Researcher: The target is the ribonuclease VapC: MIVDTSFVLDVIDGVEAAAEKEQALESDGVPLVIPSMTLLELYIGVGKVAQTQAERRRAEGVLASYPVADLTPSVARRAGRLLGEQMADGPDGDGPGIGKGDAAIAATALERDEPVLAADRHYEQIPGVTVETYR

The starting design is a nanobody: QVQLQESGGGLVQAGGSLRLSCAASGSTFRILIMGWYRQAPGKQRELVAVILGRMTRYADSVKGRFTISRDNAKNTVYLQMDSLRPEDTAVYYCNAHTFSDVFEEYWGQGTQVTVSS

Predicted structure:
């Protein structure tokens, strides 16, 4: 199970639906894996908002409980192609409807043959991506 | 694309309170950070408060008087402004960061807050 940024934030924030979903998947022996792109997105927010080392350590503590999937050259090539194809087919001026972060997360999920756990289904715009929602 | 719409500004006496709201619409599932900035006439825009989940950051000038909060179900950020002072008079802008194109930043059109003595 590949987790996106919205799920990890909701776990950090103690959102009940996310905590219940996390607990259910762990009880079923389903690994929750953080793609490196999700880490990048989270740490941009930590860099802007956290004012103390204690706040930074709290975010790190939640993240340390999950294995991380690397942004490998293979994932990067797939993500770049997915995004480029969406841009070619998407509406002018509004872009492809997905971003670089979304493409990298989706490519990680596709290479591992795992669904994306997210707050909504927008990843389903990408061919072959399965989404599981929790709220 | 994200659109931000502020509301709740107005005229208030010093020592009073005001609550600003900013509703996000569009691709709101990609919003990570929301916040408030303000700009008084002839001054540079300054950070007032930002929120990421439960983490918050405040400008020193508003700590203890202003509180930022967020309702993720409504995609709305709030600024509760208490103990208002004439120097809080400014246009208040809502701000959001998304991660759909890493570092995309969106701004509302602003809402005027005027604090009379």
């Amino acid at each position: 199970m590949i987790v996106d940024t919205s799920f990890v934030l909701d776990v950090i924030d103690g959102v009940e639906a996310a905590a219940e979903k996390e607990q259910a998947l762990e009880s079923d022996g389903v690994p929750l894996v953080i793609p490196s792109m999700t880490l990048l997105e989270l740490y941009i927010g930590v860099g802007k908002v956290a004012q103390t080392q204690a706040e930074r350590r709290r975010a790190e503590g939640v993240l340390a409980s999950y294995p991380v999937a690397d942004l490998t050259p293979s994932v990067a090539r797939r993500a770049g192609r997915l995004l480029g194809e969406q841009m070619a087919d998407g509406p002018d001026g509004d872009g492809p409807g997905i971003g670089k972060g979304d493409a990298a997360i989706a490519a990680t999920a596709l290479e591992r043959d795992e669904p994306v756990l997210a707050a909504d289904r927008h990843y389903e715009q990408i061919p072959g991506v399965t989404v599981e929602t929790y709220r | 694309q994200v659109q931000l719409q502020e509301s709740g500004g107005g005229l208030v006496q010093a020592g009073g309170s005001l609550r600003l709201s900013c509703a996000a619409s569009g691709s709101t599932f990609r919003i990570l950070i929301m916040g408030w900035y303000r700009q008084a006439p002839g001054k540079q825009r300054e950070l007032v408060a930002v929120i990421l989940g439960r983490m918050t950051r405040y400008a020193d000038s508003v700590k203890g008087r202003f509180t930022i909060s967020r309702d993720n179900a409504k995609n709305t950020v709030y600024l509760q402004m208490d103990s208002l002072r004439p120097e809080d008079t400014a246009v208040y802008y809502c701000n959001a960061h998304t991660f759909s194109d890493v570092f995309e930043e969106y701004w509302g059109q602003g809402t005027q807050v005027t604090v009379s003595s």

How does it sit?

Modeller: The structures and all effects on binding are a prediction model's presumably reasonable guesses, not measurements. With each chain numbered sequentially, the binder's CDR1 forms a salt bridge from Arg30 to target Asp102. CDR2 gathers around target Val49, at the end of a helix, while CDR3 lies against target Glu41, Ile44 and Lys48 and reaches the backbone of target Lys100. This design is our first reference, the running best against which each round is compared.

Researcher: What happens with R30N, L32I and R57Q?

Modeller: Binder Arg30 pairs with target Asp102, Leu32 touches target Leu9, and Arg57 lies along target Val49 and Gln51 while hydrogen-bonding to the Lys48 backbone. These replacements are predicted to be very harmful, so the reference stays. No reliable pose emerges, but shortening both arginines plausibly removes anchors in CDR1 and CDR2.

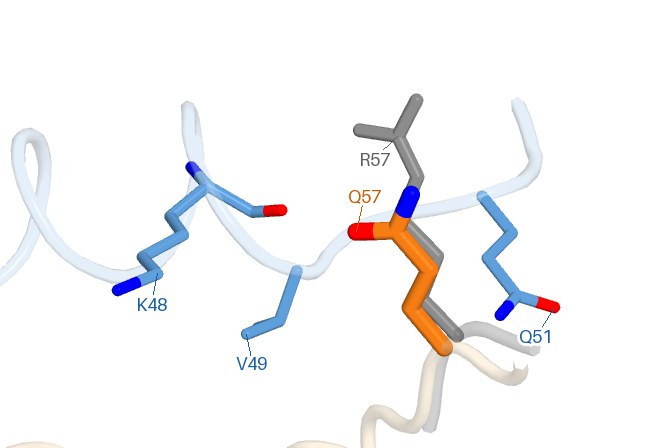
R57Q beside target Lys48, Val49 and Gln51, with the old side chain gray, the new one orange and target residues blue. These views use one predicted model apiece and draw its polar contacts as dashes; some don't hold up in repeat predictions, and the text doesn't count them.

Researcher: And I51V with F99Y?

Modeller: In the binder, Ile51 of CDR2 grazes target Val49, and Phe99 of CDR3 rests on target Glu41 and Ile44. The pair is predicted to be harmless but no better, and is not kept. The tyrosine meets target Thr5, Ser6 and Glu41, while CDR2 loses contacts with target Leu9 and Asp13, so gains and losses may cancel.

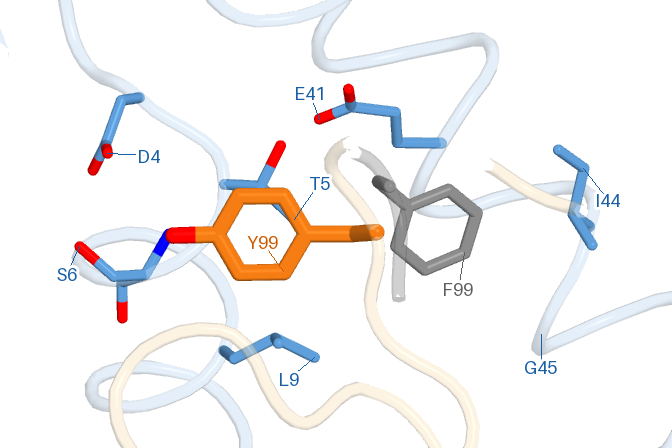
F99Y among target Thr5, Ser6, Glu41 and Ile44.

Researcher: What about F29G and D101E?

Modeller: Binder Phe29 leans on target Asp120 and His122, while Asp101 only brushes target Gly99 and Lys100. This round is predicted to be harmful and is dropped. Without a dependable pose the cause is uncertain, though glycine could loosen CDR1.

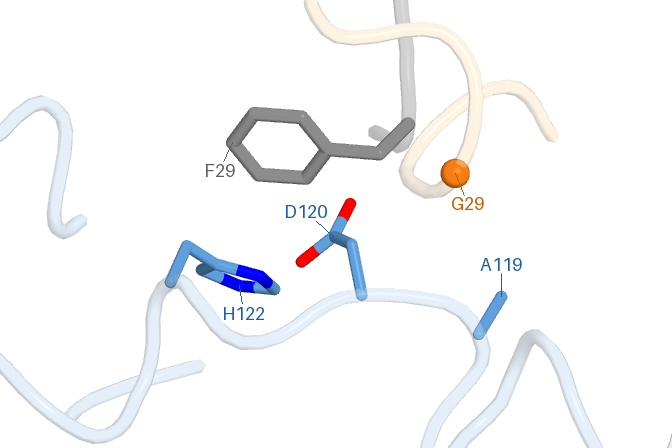
F29G near target Ala119, Asp120 and His122.

Researcher: How do G53E and R57Y fare?

Modeller: Both are in CDR2, where Gly53 skims target Asp13 and Arg57 holds the target's Lys48 backbone. They are predicted to be very harmful, leaving the reference in place. There is no trustworthy pose, but glutamate might repel that aspartate, and tyrosine may not reproduce arginine's flexible reach.

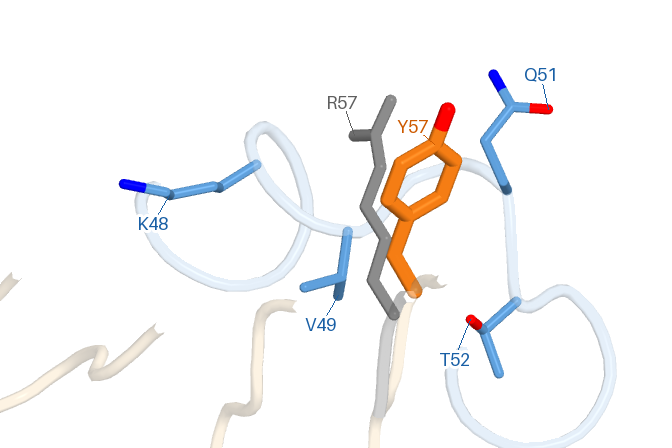
R57Y beside target Lys48, Val49, Gln51 and Thr52.

Researcher: What do F29K and F103I do?

Modeller: They remove binder rings that touch the target, Phe29 at Asp120 and His122, and Phe103 at Ile44. The combination is predicted to be harmful and is set aside. With the pose unresolved, contacts cannot say which replacement matters.

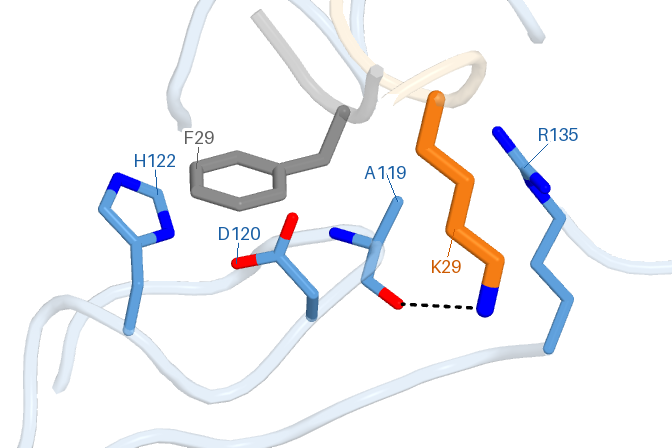
F29K near target Asp120, His122 and Arg135.

Researcher: And L32W with S100G?

Modeller: Binder Leu32 touches target Leu9, and Ser100 shares a backbone hydrogen bond with target Lys100. This pair is predicted to be helpful and becomes the reference.

Trp32 spreads across target Thr5, Leu9, Glu41 and Leu42. The backbone of binder Gly100 bonds to target Glu41 and to the backbones of target Gly101 and Asp102, and binder Arg30 adds a salt bridge to target Asp120. The larger ring probably fills space between helices while glycine lets CDR3 settle closer, though neither can take sole credit.

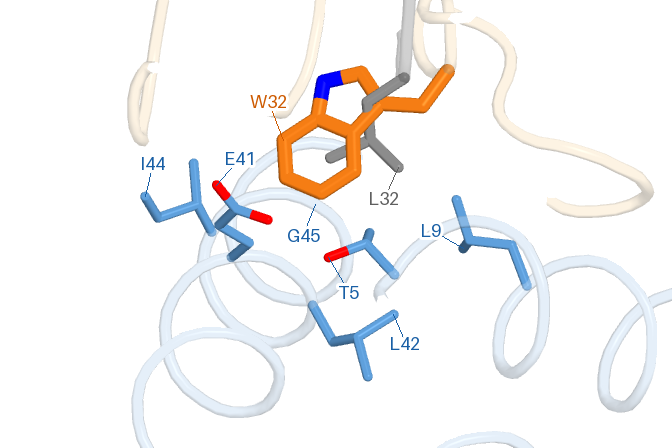
L32W among target Thr5, Leu9, Glu41 and Leu42.

Researcher: What comes of R30Y and R57D?

Modeller: Binder Arg30 now bridges target Asp102 and Asp120, and Arg57 bonds to the backbones of target Gly47 and Lys48. Replacing both is predicted to be very harmful, so the arginines stay. No clear pose forms. Tyrosine cannot make salt bridges and aspartate cannot donate hydrogen bonds to backbone carbonyls, either of which could explain it.

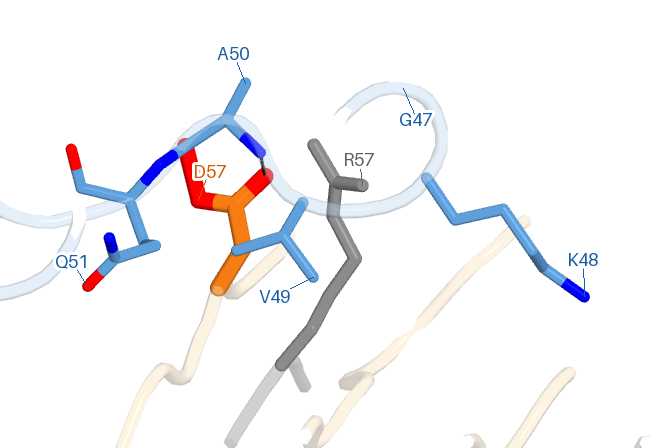
R57D alongside target Gly47 through Gln51.

Researcher: How about G100E and E105G?

Modeller: In CDR3, Gly100 bonds to target Glu41, Gly101 and Asp102, while Glu105 hardly reaches target Lys48. The round is predicted to be harmful and is not carried forward. Binder Glu100 contacts target Gly99 instead and brings its negative charge near target Asp102, so repulsion and lost backbone bonds are likely costs. Binder Gly105 makes no lasting contact.

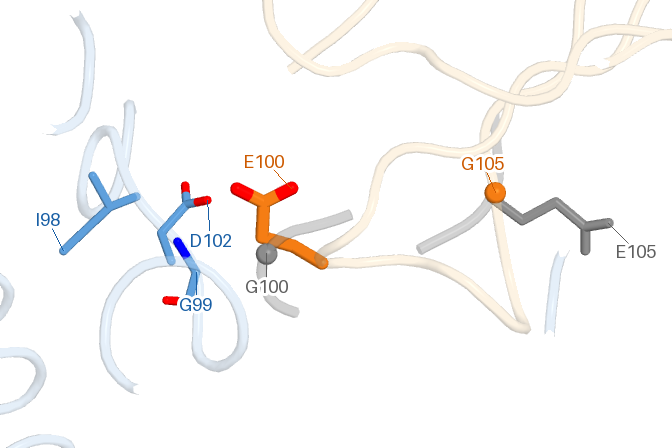
G100E and E105G with target Ile98, Gly99 and Asp102, the old binder overlaid on the new pose.

Researcher: What about R30Y, D101E and F103L?

Modeller: Binder Arg30 holds target Asp102 and Asp120, Asp101 now forms a salt bridge with target Lys100, and Phe103 covers target Ile44. The set is predicted to be very harmful, and the reference stands. Tyr30 bonds to target Asp10 instead, Glu101 only grazes the target, and Leu103 loses steady contact. The missing salt bridges are a plausible cause.

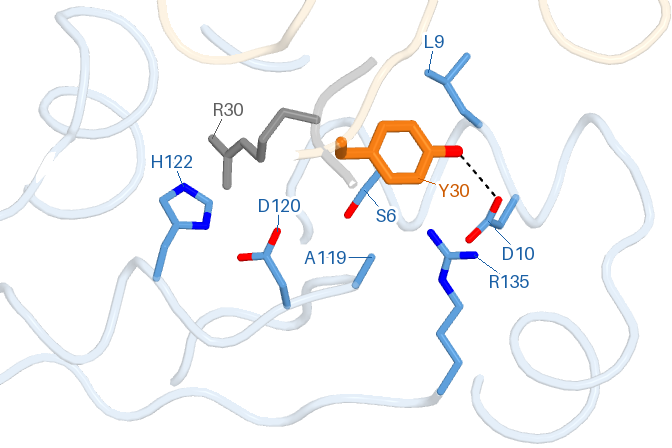
R30Y among target Ser6, Asp10, Asp120 and Arg135.

Researcher: And R54Y with R57Q?

Modeller: Both binder arginines bond to target backbone, Arg54 at Ile12 and Arg57 at Gly47 and Lys48. These replacements are predicted to be very harmful and are discarded. Tyr54 finds contacts around target Glu55 and Arg58, but Gln57 retains only target Gln51. The new packing apparently cannot make up for releasing the end of the helix.

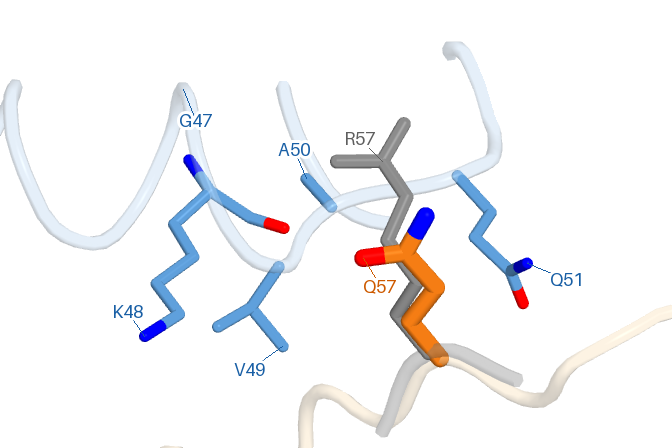
R57Q alongside target Gly47 through Gln51.

Researcher: What happens with W32Y, N95D and D101R?

Modeller: Binder Trp32 spans target Thr5, Leu9, Glu41 and Leu42, Asn95 brushes target Lys48, and Asp101 pairs with target Lys100. The round is predicted to be harmless, with no gain to change the reference. Tyr32 keeps much of the packing and adds hydrogen bonds to target backbone. Binder Asp95 gains a salt bridge to target Lys48, perhaps offsetting the one lost through D101R.

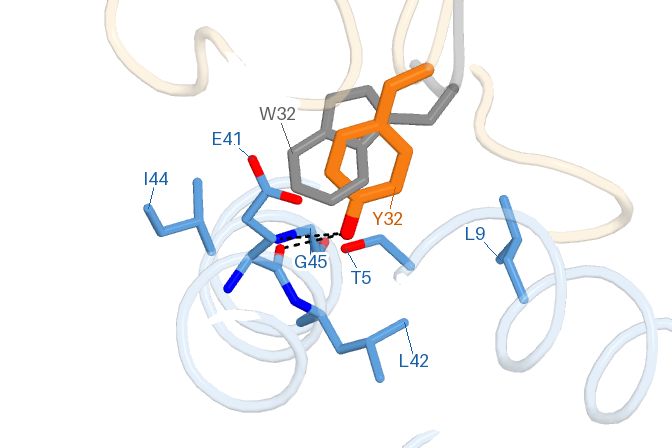
W32Y among target Leu9, Glu41, Leu42 and Gly45.

Researcher: How do I33Q and V50Y fare?

Modeller: Binder Ile33 in CDR1 and Val50 in CDR2 both press on target Val49. Changing them is predicted to be very harmful, so both remain. No reliable pose is available, but a polar glutamine and a bulky tyrosine may fit poorly around that small hydrophobic side chain.

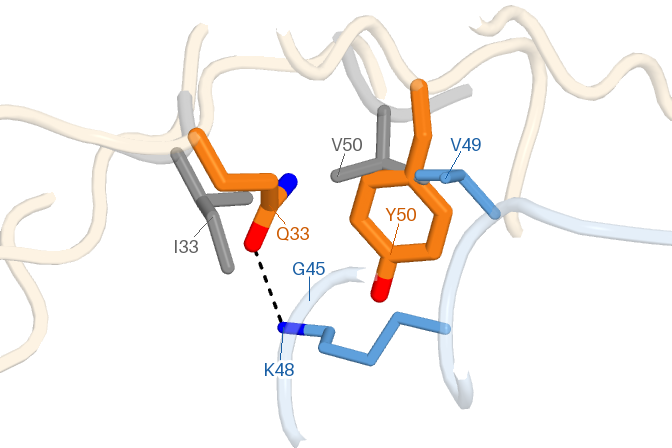
I33Q and V50Y near target Gly45, Lys48 and Val49.

Researcher: What about G100S and F103Y?

Modeller: Binder Gly100 makes its backbone bonds to target Glu41, Gly101 and Asp102, and Phe103 sits on target Ile44. The pair is predicted to be very harmful and is dropped. Ser100 merely skims the target, Tyr103 has no stable contact, and binder Arg30 loses target Asp120 and His122. Even a small side chain may lift this turn away, although the tyrosine could contribute too.

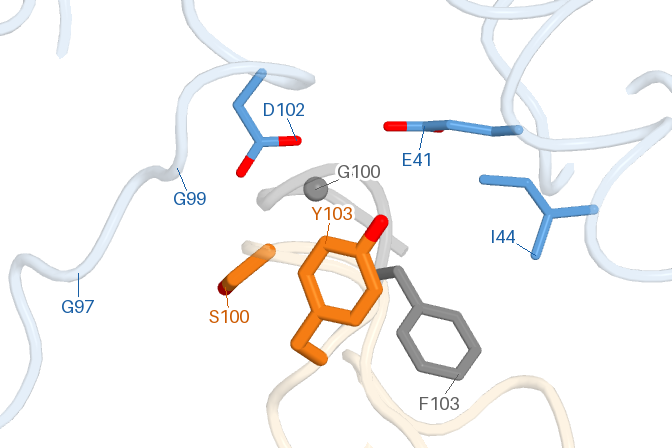
G100S and F103Y with target Glu41, Ile44, Gly99 and Asp102.

Researcher: And F99Y with F103V?

Modeller: In this reference, binder Phe99 lies on target Thr5 and Ser6, and Phe103 on target Ile44. Together the replacements are predicted to be helpful, giving a new reference. Both new side chains keep those partners, while hydrogen bonds appear from binder Arg54 to the target's Asp13 backbone and from binder Asn95 to target Lys48. The local contacts do not explain the gain, which may reflect a small shift in seating.

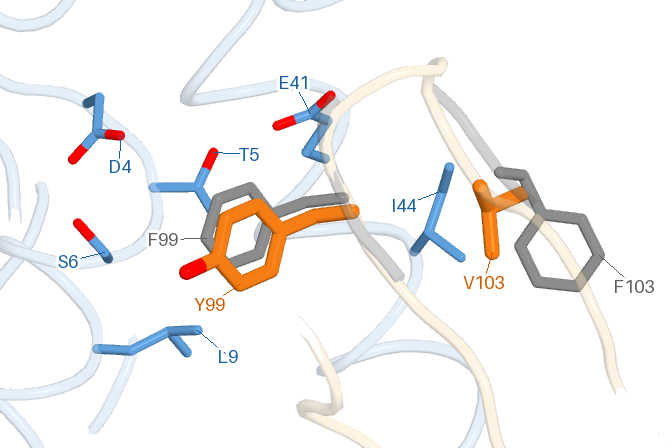
F99Y and F103V with target Thr5, Ser6 and Ile44.

Researcher: What do R30L, D101A and V102N do?

Modeller: Binder Arg30 pairs with target Asp102 and Asp120, and binder Asp101 with target Lys100. Binder Val102 touches target Met37 and bonds through its backbone to target Glu41. This round is predicted to be very harmful, and nothing is kept. Ala101 makes backbone bonds, but those salt bridges vanish, Leu30 scarcely reaches target His122, and Asn102 has no steady partner. Losing charge pairing and hydrophobic packing together probably accounts for it.

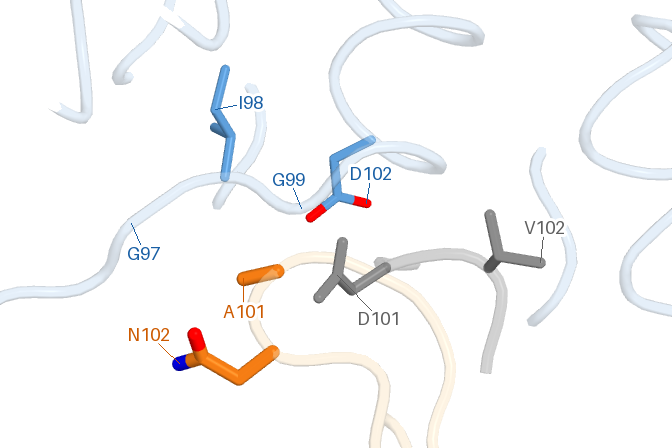
D101A and V102N near target Gly97, Ile98, Gly99 and Asp102, the old binder overlaid on the new pose.

Researcher: How about F29S, V102I and E104R?

Modeller: Binder Phe29 by now only grazes target Asp120, Val102 rests on target Met37, and Glu104 has no consistent contact. The set is predicted to be helpful and becomes the reference. Ile102 keeps valine's contacts and also reaches target Lys100, and the backbone of binder Thr56 gains a bond to target Glu55. The extra packing may matter, but binder Ser29 and Arg104, despite little or no contact, could act indirectly.

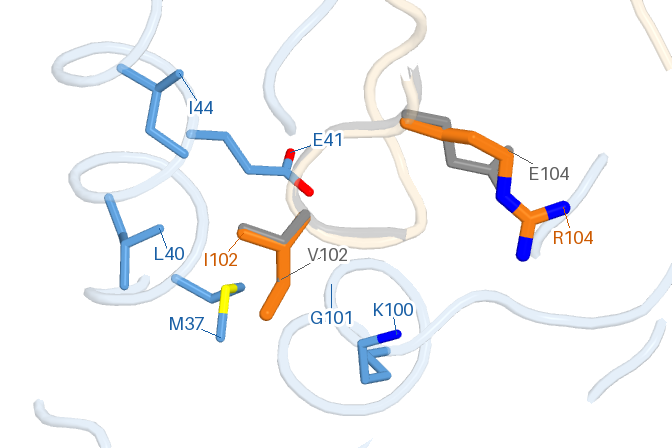
V102I and E104R with target Met37, Glu41 and Lys100.

Researcher: Which design is best overall?

Modeller: That one, carrying F29S, L32W, F99Y, S100G, V102I, F103V and E104R. It is predicted to be far better than the start, with a confidently modelled interface.

Its sequence is: QVQLQESGGGLVQAGGSLRLSCAASGSTSRIWIMGWYRQAPGKQRELVAVILGRMTRYADSVKGRFTISRDNAKNTVYLQMDSLRPEDTAVYYCNAHTYGDIVREYWGQGTQVTVSS

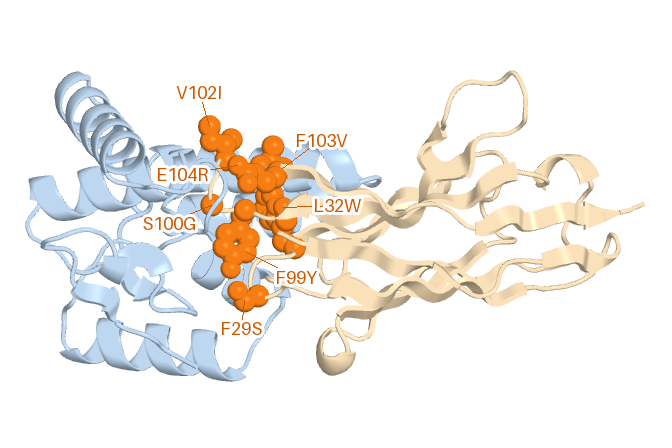
The whole final complex, with the target pale blue, the binder pale orange and side chains that differ from the start as orange spheres.

Researcher: So what does this target want from a binder?

Modeller: The predictions favor arginine at binder position 30, facing target Asp102 and Asp120, and at 57, gripping the backbone around target Lys48. Every round replacing either is predicted to be very harmful, though each includes other replacements. They also favor a large aromatic at binder 32, between target Leu9 and Glu41, and compact hydrophobic residues at 33 and 50 against target Val49.

In CDR3, they favor an aromatic at 99, glycine at 100 for close backbone bonding, and isoleucine at 102 with valine at 103 against target Met37 and Ile44. Binder Asp101 suits target Lys100, though it appears replaceable when other contacts compensate.

The choices to avoid, by these predictions, are removing either anchoring arginine, adding a side chain at binder 100, and crowding target Val49 with polar or bulky groups.